Target, an ArsR/SmtB family metalloregulator from Synechococcus elongatus: MDIPREECEESLKIPQVAVPMDSAAIAQLASTFKLLSEPSRLRVLCALQSGPRTVSDVVTATGIRQANASKQLKRLEQAGLLRRQSRQGYVYYEICNSAIFEWCAAIQHQAYACPIPVMGCSR

Starting design, a 65-residue minibinder: SPMEEAEAILSEGLSGYKALLAELAEDLENPKYSEEFKEAIRAILREFRALAKEGEKILEDYANQ

Modelled complex:
């Protein structure tokens, strides 16, 4: 009997940006918008909203050809938005909430406000 | 200047991103998708539109410097 894991159900939270970014941080944010600006890739993300999926599950949900779905899943994983897990011989992808943290951390190096507490963020 | 280049790149990326969100919203009317998938679209749109608003705020703040 499997014990349900509910850790991937939490909503994505977009940190509130309160301070100007330097040019490198702005370029990073622009790169993310461009990453998310691919029609198949966006639909693949939608398929994963409800939890971890195999490539076959994503193909079924989206109607995207398997080769394209596999490519988009790999691109999103390489960008840090998905993590890949092997379970019982199947590969699953899931939206990685730490991708939002890594976004916040990268912005934070550029002096952006972030919900992740960093060493006396002077509260 | 580096800041002008970064602003232009962000503006272009944000514009394409917003266009894709509008296209995704049209999928809510597409009968080939299940109601479960359409609910996932709604969840994604909610979060990703919030990100678009933060991008717009950054562009506005930069333009006012």
């Amino acid at each position: 009997m499997d014990i349900p894991r509910e850790e991937c159900e939490e909503s994505l939270k977009i940190p509130q940006v309160a301070v100007p970014m330097d040019s490198a941080a702005i370029a990073q944010l622009a790169s993310t918008f461009k990453l998310l600006s691919e029609p198949s890739r966006l639909r693949v993300l939608c398929a994963l909203q409800s939890g971890p999926r195999t490539v076959s599950d994503v193909v079924t949900a989206t109607g995207i050809r398997q080769a394209n779905a596999s490519k988009q899943l790999k691109r999103l994983e390489q960008a840090g938005l998905l993590r890949r897990q092997s379970r019982q011989g199947y590969v699953y992808y899931e939206i990685c909430n730490s991708a939002i943290f890594e976004w916040c951390a990268a912005i934070q190096h550029q002096a952006y406000a972030c919900p992740i507490p960093v060493m006396g963020c002077s509260r | 200047s580096p800041m002008e280049e970064a602003e232009a790149i962000l503006s272009e990326g944000l514009s394409g991103y917003k266009a894709l969100l509008a296209e995704l919203a049209e999928d809510l009317e597409n009968p080939k998708y299940s109601e479960e998938f359409k609910e996932a679209i709604r969840a994604i749109l909610r979060e990703f539109r919030a990100l678009a608003k933060e991008g717009e705020k950054i562009l506005e703040d930069y333009a006012n410097q």

The binder laid two helices across a mostly helical site. Its first helix ran over the target's hydrophobic I26, L29, A30 and F33 toward the charged R43, while its second covered target L42, C46 and Q49. All structures and outcomes here are predictions from a structural model, plausible but never measured. Each mutant was made from the template, meaning the best design so far, and every change refers to a binder residue.

The first mutant was M3→Q + I41→W. M3, at the start of helix 1, rested on target D22 and S23, and I41, in helix 2, on target C46. The predicted verdict was an impaired binder, so the template stayed. The model could not place this mutant reliably. Tryptophan may have been too bulky beside C46, though losing methionine's greasy side chain could also have mattered.

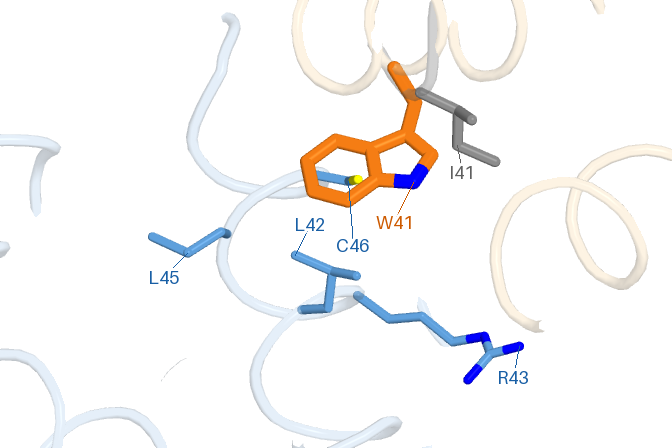
I41→W laid onto the template's pose, with the old side chain gray, the new one orange, and target L42, R43, L45 and C46 blue. The close-ups each come from a single predicted structure, whose polar contacts are dashed; the text goes by what most predictions agree on, which may be fewer bonds.

I44→Y + F48→M altered helix 2, where I44 touched target C46 and Q49, and F48 met target L36, L42 and L45. This mutant was predicted to bind less favorably than the template and was dropped. No dependable pose emerged. Crowding by the tyrosine ring is one possible cause, but its effect could not be separated from the methionine's.

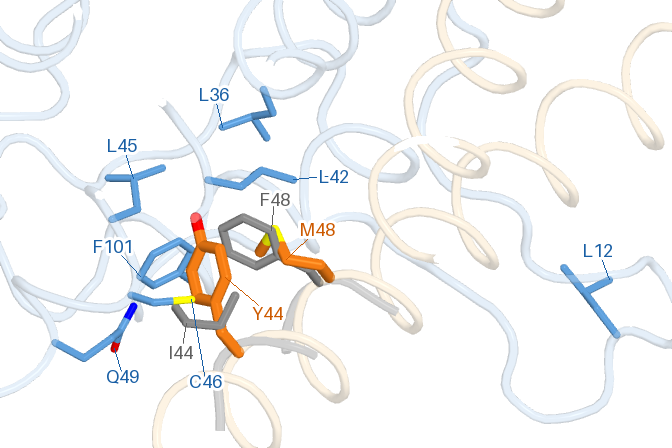
I44→Y + F48→M, with target residues including L36, L42, L45, C46 and Q49.

A52→T changed a helix 2 alanine that only grazed target F33. The modelled grip was looser than before, and alanine stayed. With no trustworthy pose, contacts could not explain the loss. Threonine branches close to the backbone and suits helices less well than alanine, so it may have strained the helix or crowded its neighbors.

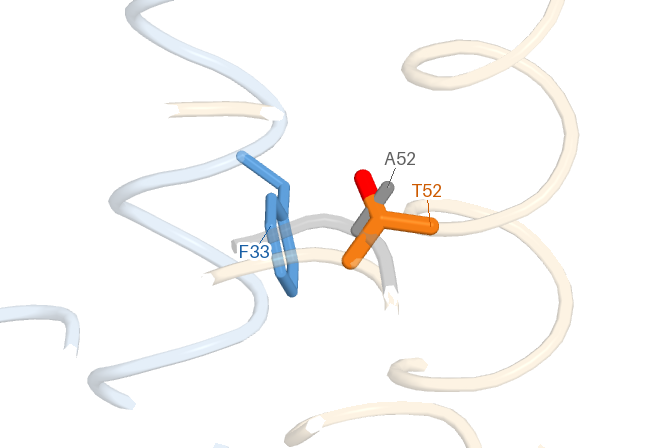
A52→T beside target F33.

L10→D + Y17→M replaced two helix 1 residues. L10 sat among target I26, L29, A30 and F33, while Y17 lay against target F33 and L36 and had a backbone hydrogen bond with S37. The model predicted severely impaired binding and found no clear pose, and the pair was discarded. Burying a charged aspartate among hydrophobic side chains was probably costly, and losing the aromatic ring may have added to the cost.

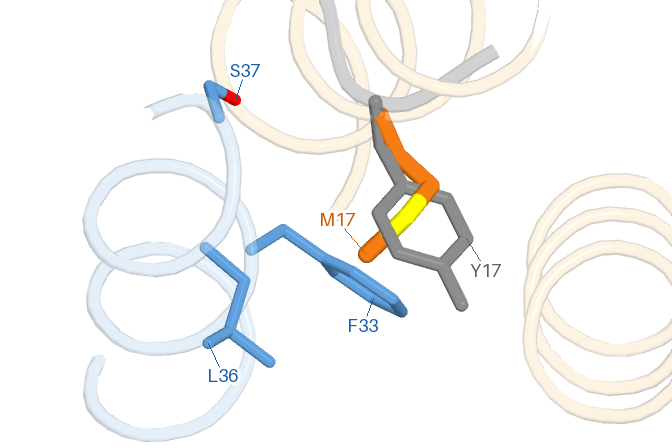
Y17→M with target F33, L36 and S37.

A43→I enlarged a helix 2 residue that leaned on target Q49. It was predicted to be an improved binder and became the template. Isoleucine kept the same partner, and likely covered more of that glutamine's carbon stem. Even a polar side chain offers some surface for hydrophobic packing.

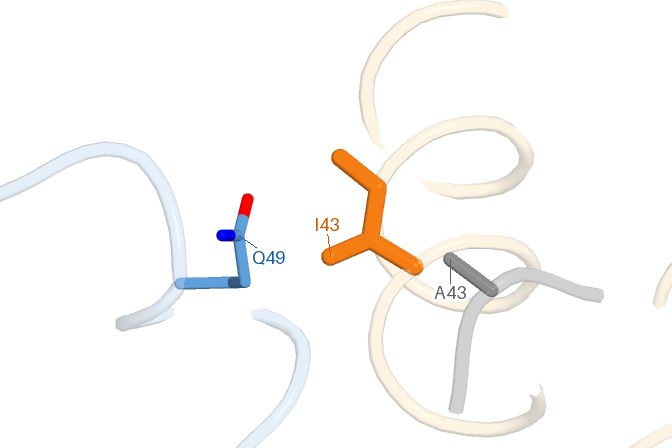
A43→I beside target Q49.

Next came L24→E + L51→I. L24, in helix 1, touched target L42 and C46, and L51, in helix 2, nestled against target F33, W103 and I116. Computed binding was far less favorable than the template's, so both leucines stayed. The mutant had no convincing placement. A carboxylate probably suited the nonpolar patch around L42 poorly, although isoleucine's different branching could also have spoiled the fit at 51.

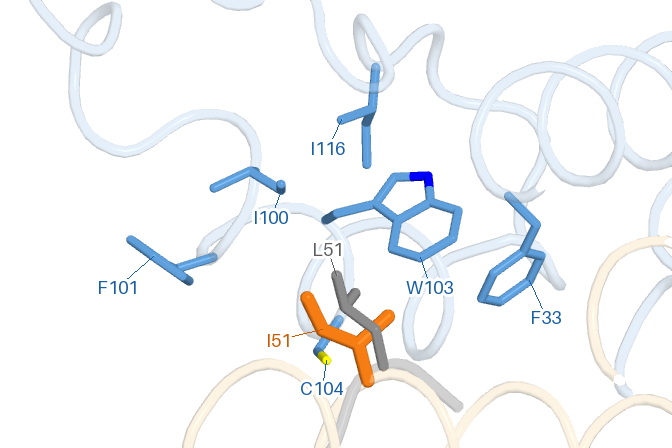
L51→I among target residues including F33, W103 and I116.

G16→I + D27→Y changed a helix 1 glycine that skimmed target S37, and an aspartate farther along that formed a salt bridge with target R43. The predicted grip was much looser, and neither change was kept. The model settled on no reliable pose. Tyrosine cannot replace aspartate's negative charge, which is a plausible cause, but so is adding bulk where glycine had no side chain.

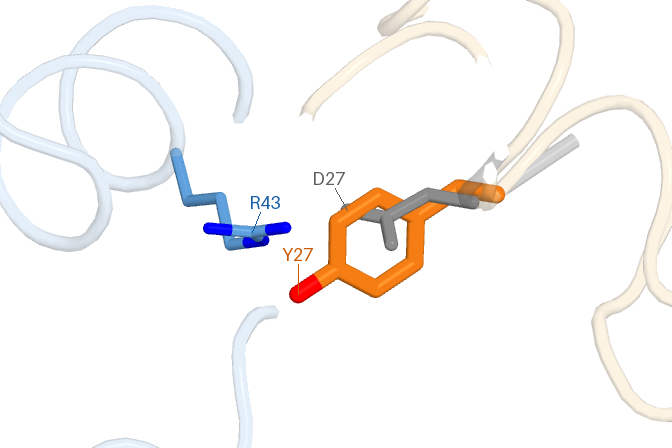
D27→Y laid onto the template's pose, beside target R43.

F48→L + E54→V returned to helix 2. F48 pressed on target L36, L42 and L45, while E54 had no steady partner on the target. The model predicted greatly improved binding, and this mutant became the template. L48 only brushed target L36 and L42, but V54 reached target I107. Elsewhere, binder E47, L51 and I58 gained contacts with target F101, L29 and I26 respectively, while binder A40 let go of target C46 and binder Y62 of target M21 and I26. The helix may have settled into a better overall fit, though neither change could be credited alone.

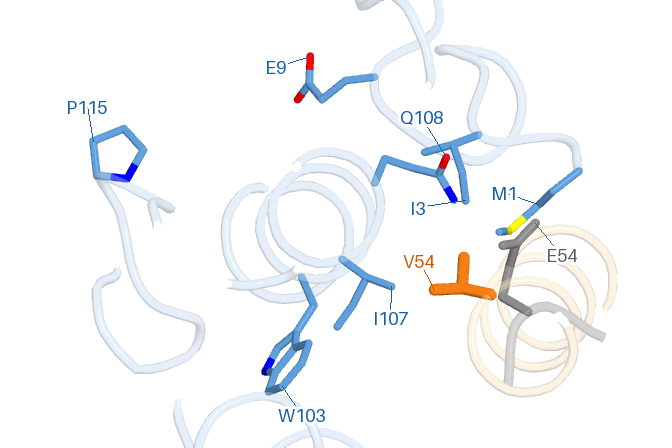
E54→V with target residues including W103, I107 and Q108.

E7→I + I9→E traded a charge and a hydrophobic side chain in helix 1. E7 had scarcely reached target I26, and I9 had rested on target A30. The computed verdict was an improved binder, and both changes were carried forward. I7 now packed against I26, while E9 lightly touched target A27 and A30. The swap probably put the hydrophobic group where it could be better buried, leaving the charge nearer water.

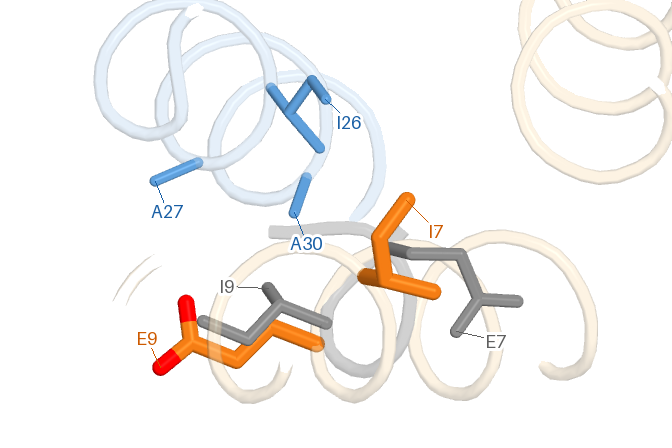
E7→I + I9→E with target I26, A27 and A30.

I58→Q + Y62→D made the end of helix 2 more polar. I58 touched target I26, and Y62 had no lasting target contact. The mutant was predicted to bind about as favorably as the template, which was retained. Q58 lay against target M21 and I26, and D62 found no steady partner, suggesting a tolerant edge of the interface.

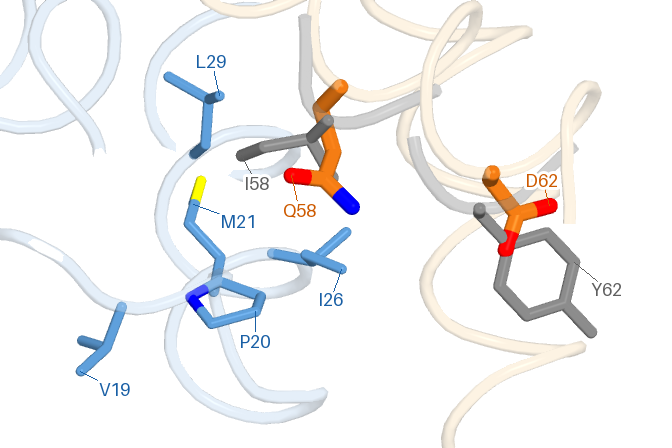
I58→Q + Y62→D with target residues including M21, I26 and L29.

I44→E + V54→A replaced two hydrophobic helix 2 residues: I44, on target C46 and Q49, and V54, then on target W103. The expected grip was neither noticeably tighter nor looser, so the template stayed. E44 kept only the C46 contact, and A54 had no steady one. Glutamate's carbon stem may have partly stood in for isoleucine, and the valine contact seemed dispensable here.

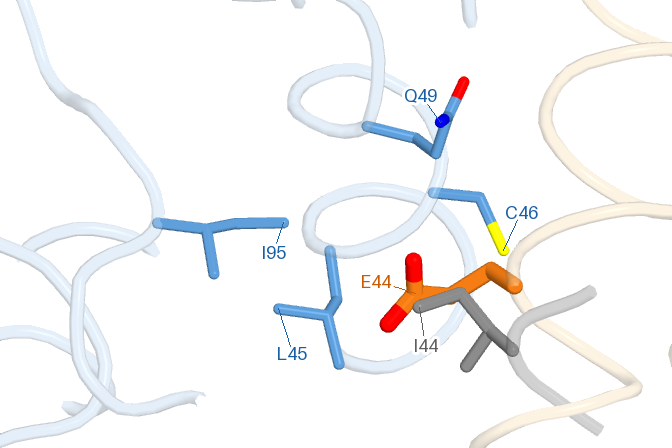
I44→E with target L45, C46, Q49 and I95.

Y17→H + I44→F changed a residue in each helix. Y17 lay on target F33 and L36, and I44 on target C46 and Q49. Modelled binding was greatly impaired, and the mutant was set aside. Yet H17 kept both partners and had a backbone hydrogen bond with target S37, while F44 added target L42, L45 and F101. Binder E23 gained a salt bridge with target R43, though binder I43 lost target Q49. These contacts did not explain so large a drop. Perhaps the ring at 44 wedged the helix outward, or histidine was too polar for its hydrophobic neighbors.

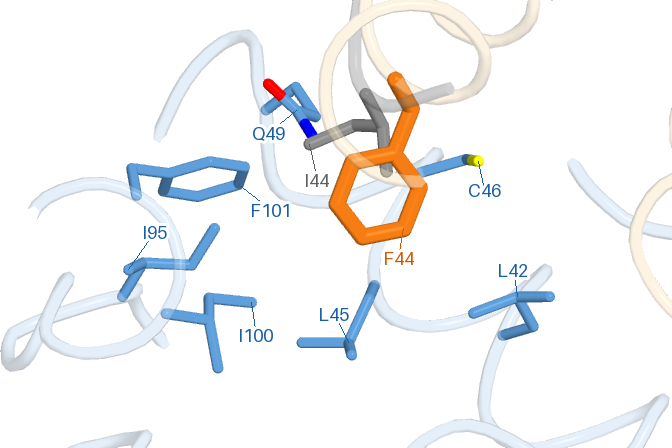
I44→F among target residues including L42, L45, C46, Q49 and F101.

L20→A + E47→I trimmed a helix 1 leucine that touched target S37 and P39, and replaced a helix 2 glutamate lying against target F101. The prediction was an improved binder, which became the template. A20 kept both partners, I47 just grazed target I116, and binder E23 came to rest on target P39. A smaller residue may have let helix 1 sit closer, or removing a charge from hydrophobic surroundings may have helped.

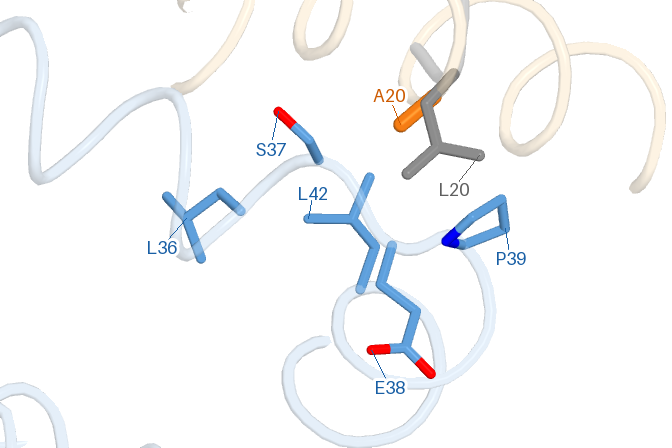
L20→A with target residues including S37, E38 and P39.

P2→K + Y17→F altered helix 1, where P2 hardly met target S23 and Y17 engaged target F33, L36 and S37. Computed binding was about as favorable as before, and the template was unchanged. K2 remained marginal, while F17 preserved both the packing and the backbone hydrogen bond. Tyrosine's hydroxyl therefore appeared unnecessary.

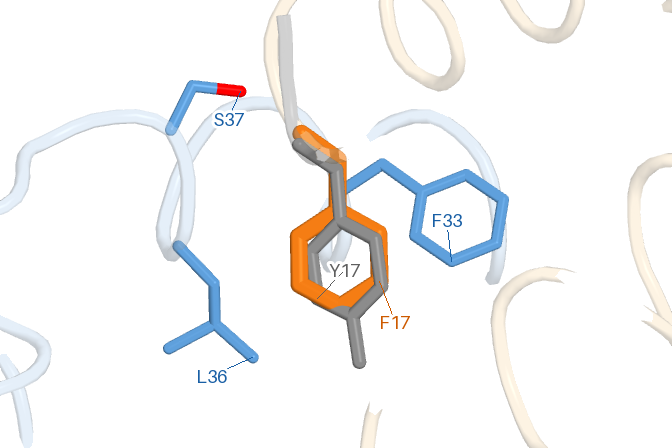
Y17→F with target F33, L36 and S37.

A20→R + K53→H changed the helix 1 alanine on target S37 and P39, and a helix 2 lysine with no stable target contact. The modelled grip was essentially the same, and neither change was adopted. R20 added target E38, while H53 stayed unengaged. Binder I47 gained target P117, and binder E23 lost target P39. Position 20 apparently did not have to be small, perhaps because a flexible arginine can bend toward water.

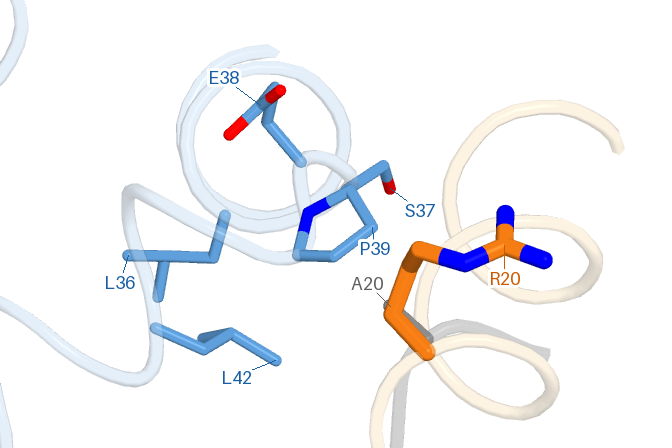
A20→R with target residues including S37, E38 and P39.

E23→V + I58→V put a valine in each helix. E23 had touched target P39, and I58 target I26 and Y112. The model predicted roughly unaltered binding, so the template stood. V23 kept P39, and V58 kept only I26. Binder I47 gained target F101, and binder M3 lost target M21. Valine seemed to supply enough packing at both positions.

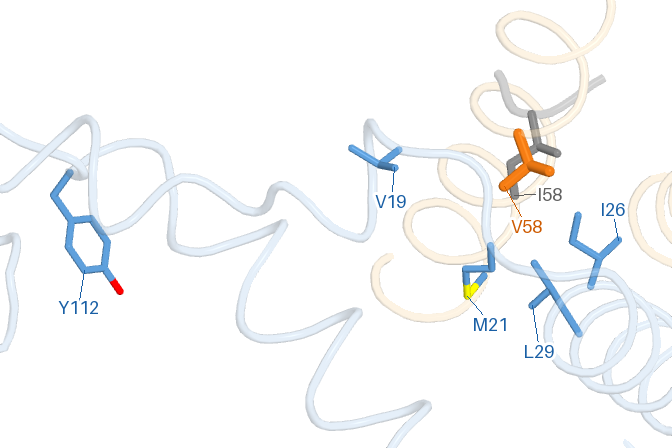
I58→V with target residues including I26 and Y112.

The best design overall carried E7→I + I9→E + L20→A + A43→I + E47→I + F48→L + E54→V and was predicted to bind far better than the start. Its interface was modelled with confidence and included a salt bridge between binder E9 and target K34.

Its sequence: SPMEEAIAELSEGLSGYKAALAELAEDLENPKYSEEFKEAIRIILRILRALAKVGEKILEDYANQ

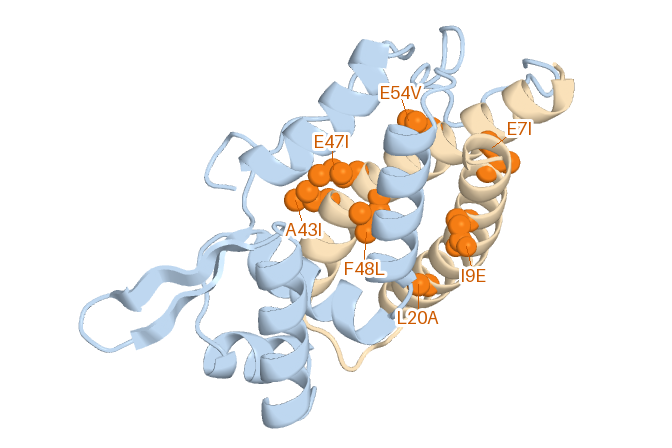
The whole final complex, with the target pale blue, the binder pale orange, and side chains that differ from the start as orange spheres.

The predictions favored a hydrophobic binder face with charges at its margins. In helix 1, M3, A6, I7, L10 and L14 covered the target's stretch around I26 to F33, and tyrosine or phenylalanine at 17 lay on target F33 and L36. Binder L24, F37, I41 and I44 surrounded target C46, with isoleucine preferred to alanine at 43 against target Q49. Binder L51 met target L29 and F33, and acidic residues at 9 and 27 paired with target K34 and R43. Leucine at 48 with valine at 54, and alanine at 20 with isoleucine at 47, were favored as pairs, although 20 and 54, like 23, 58 and 62, tolerated alternatives.

The model disfavored threonine at binder position 52. Paired changes also argued, less certainly, against acids at 10 or 24, aromatic rings at 41 or 44, bulk at 16, methionine or histidine at 17, and removing the charge at 27. Fit seemed to matter more than reach, since touching more of the target did not always improve predicted binding.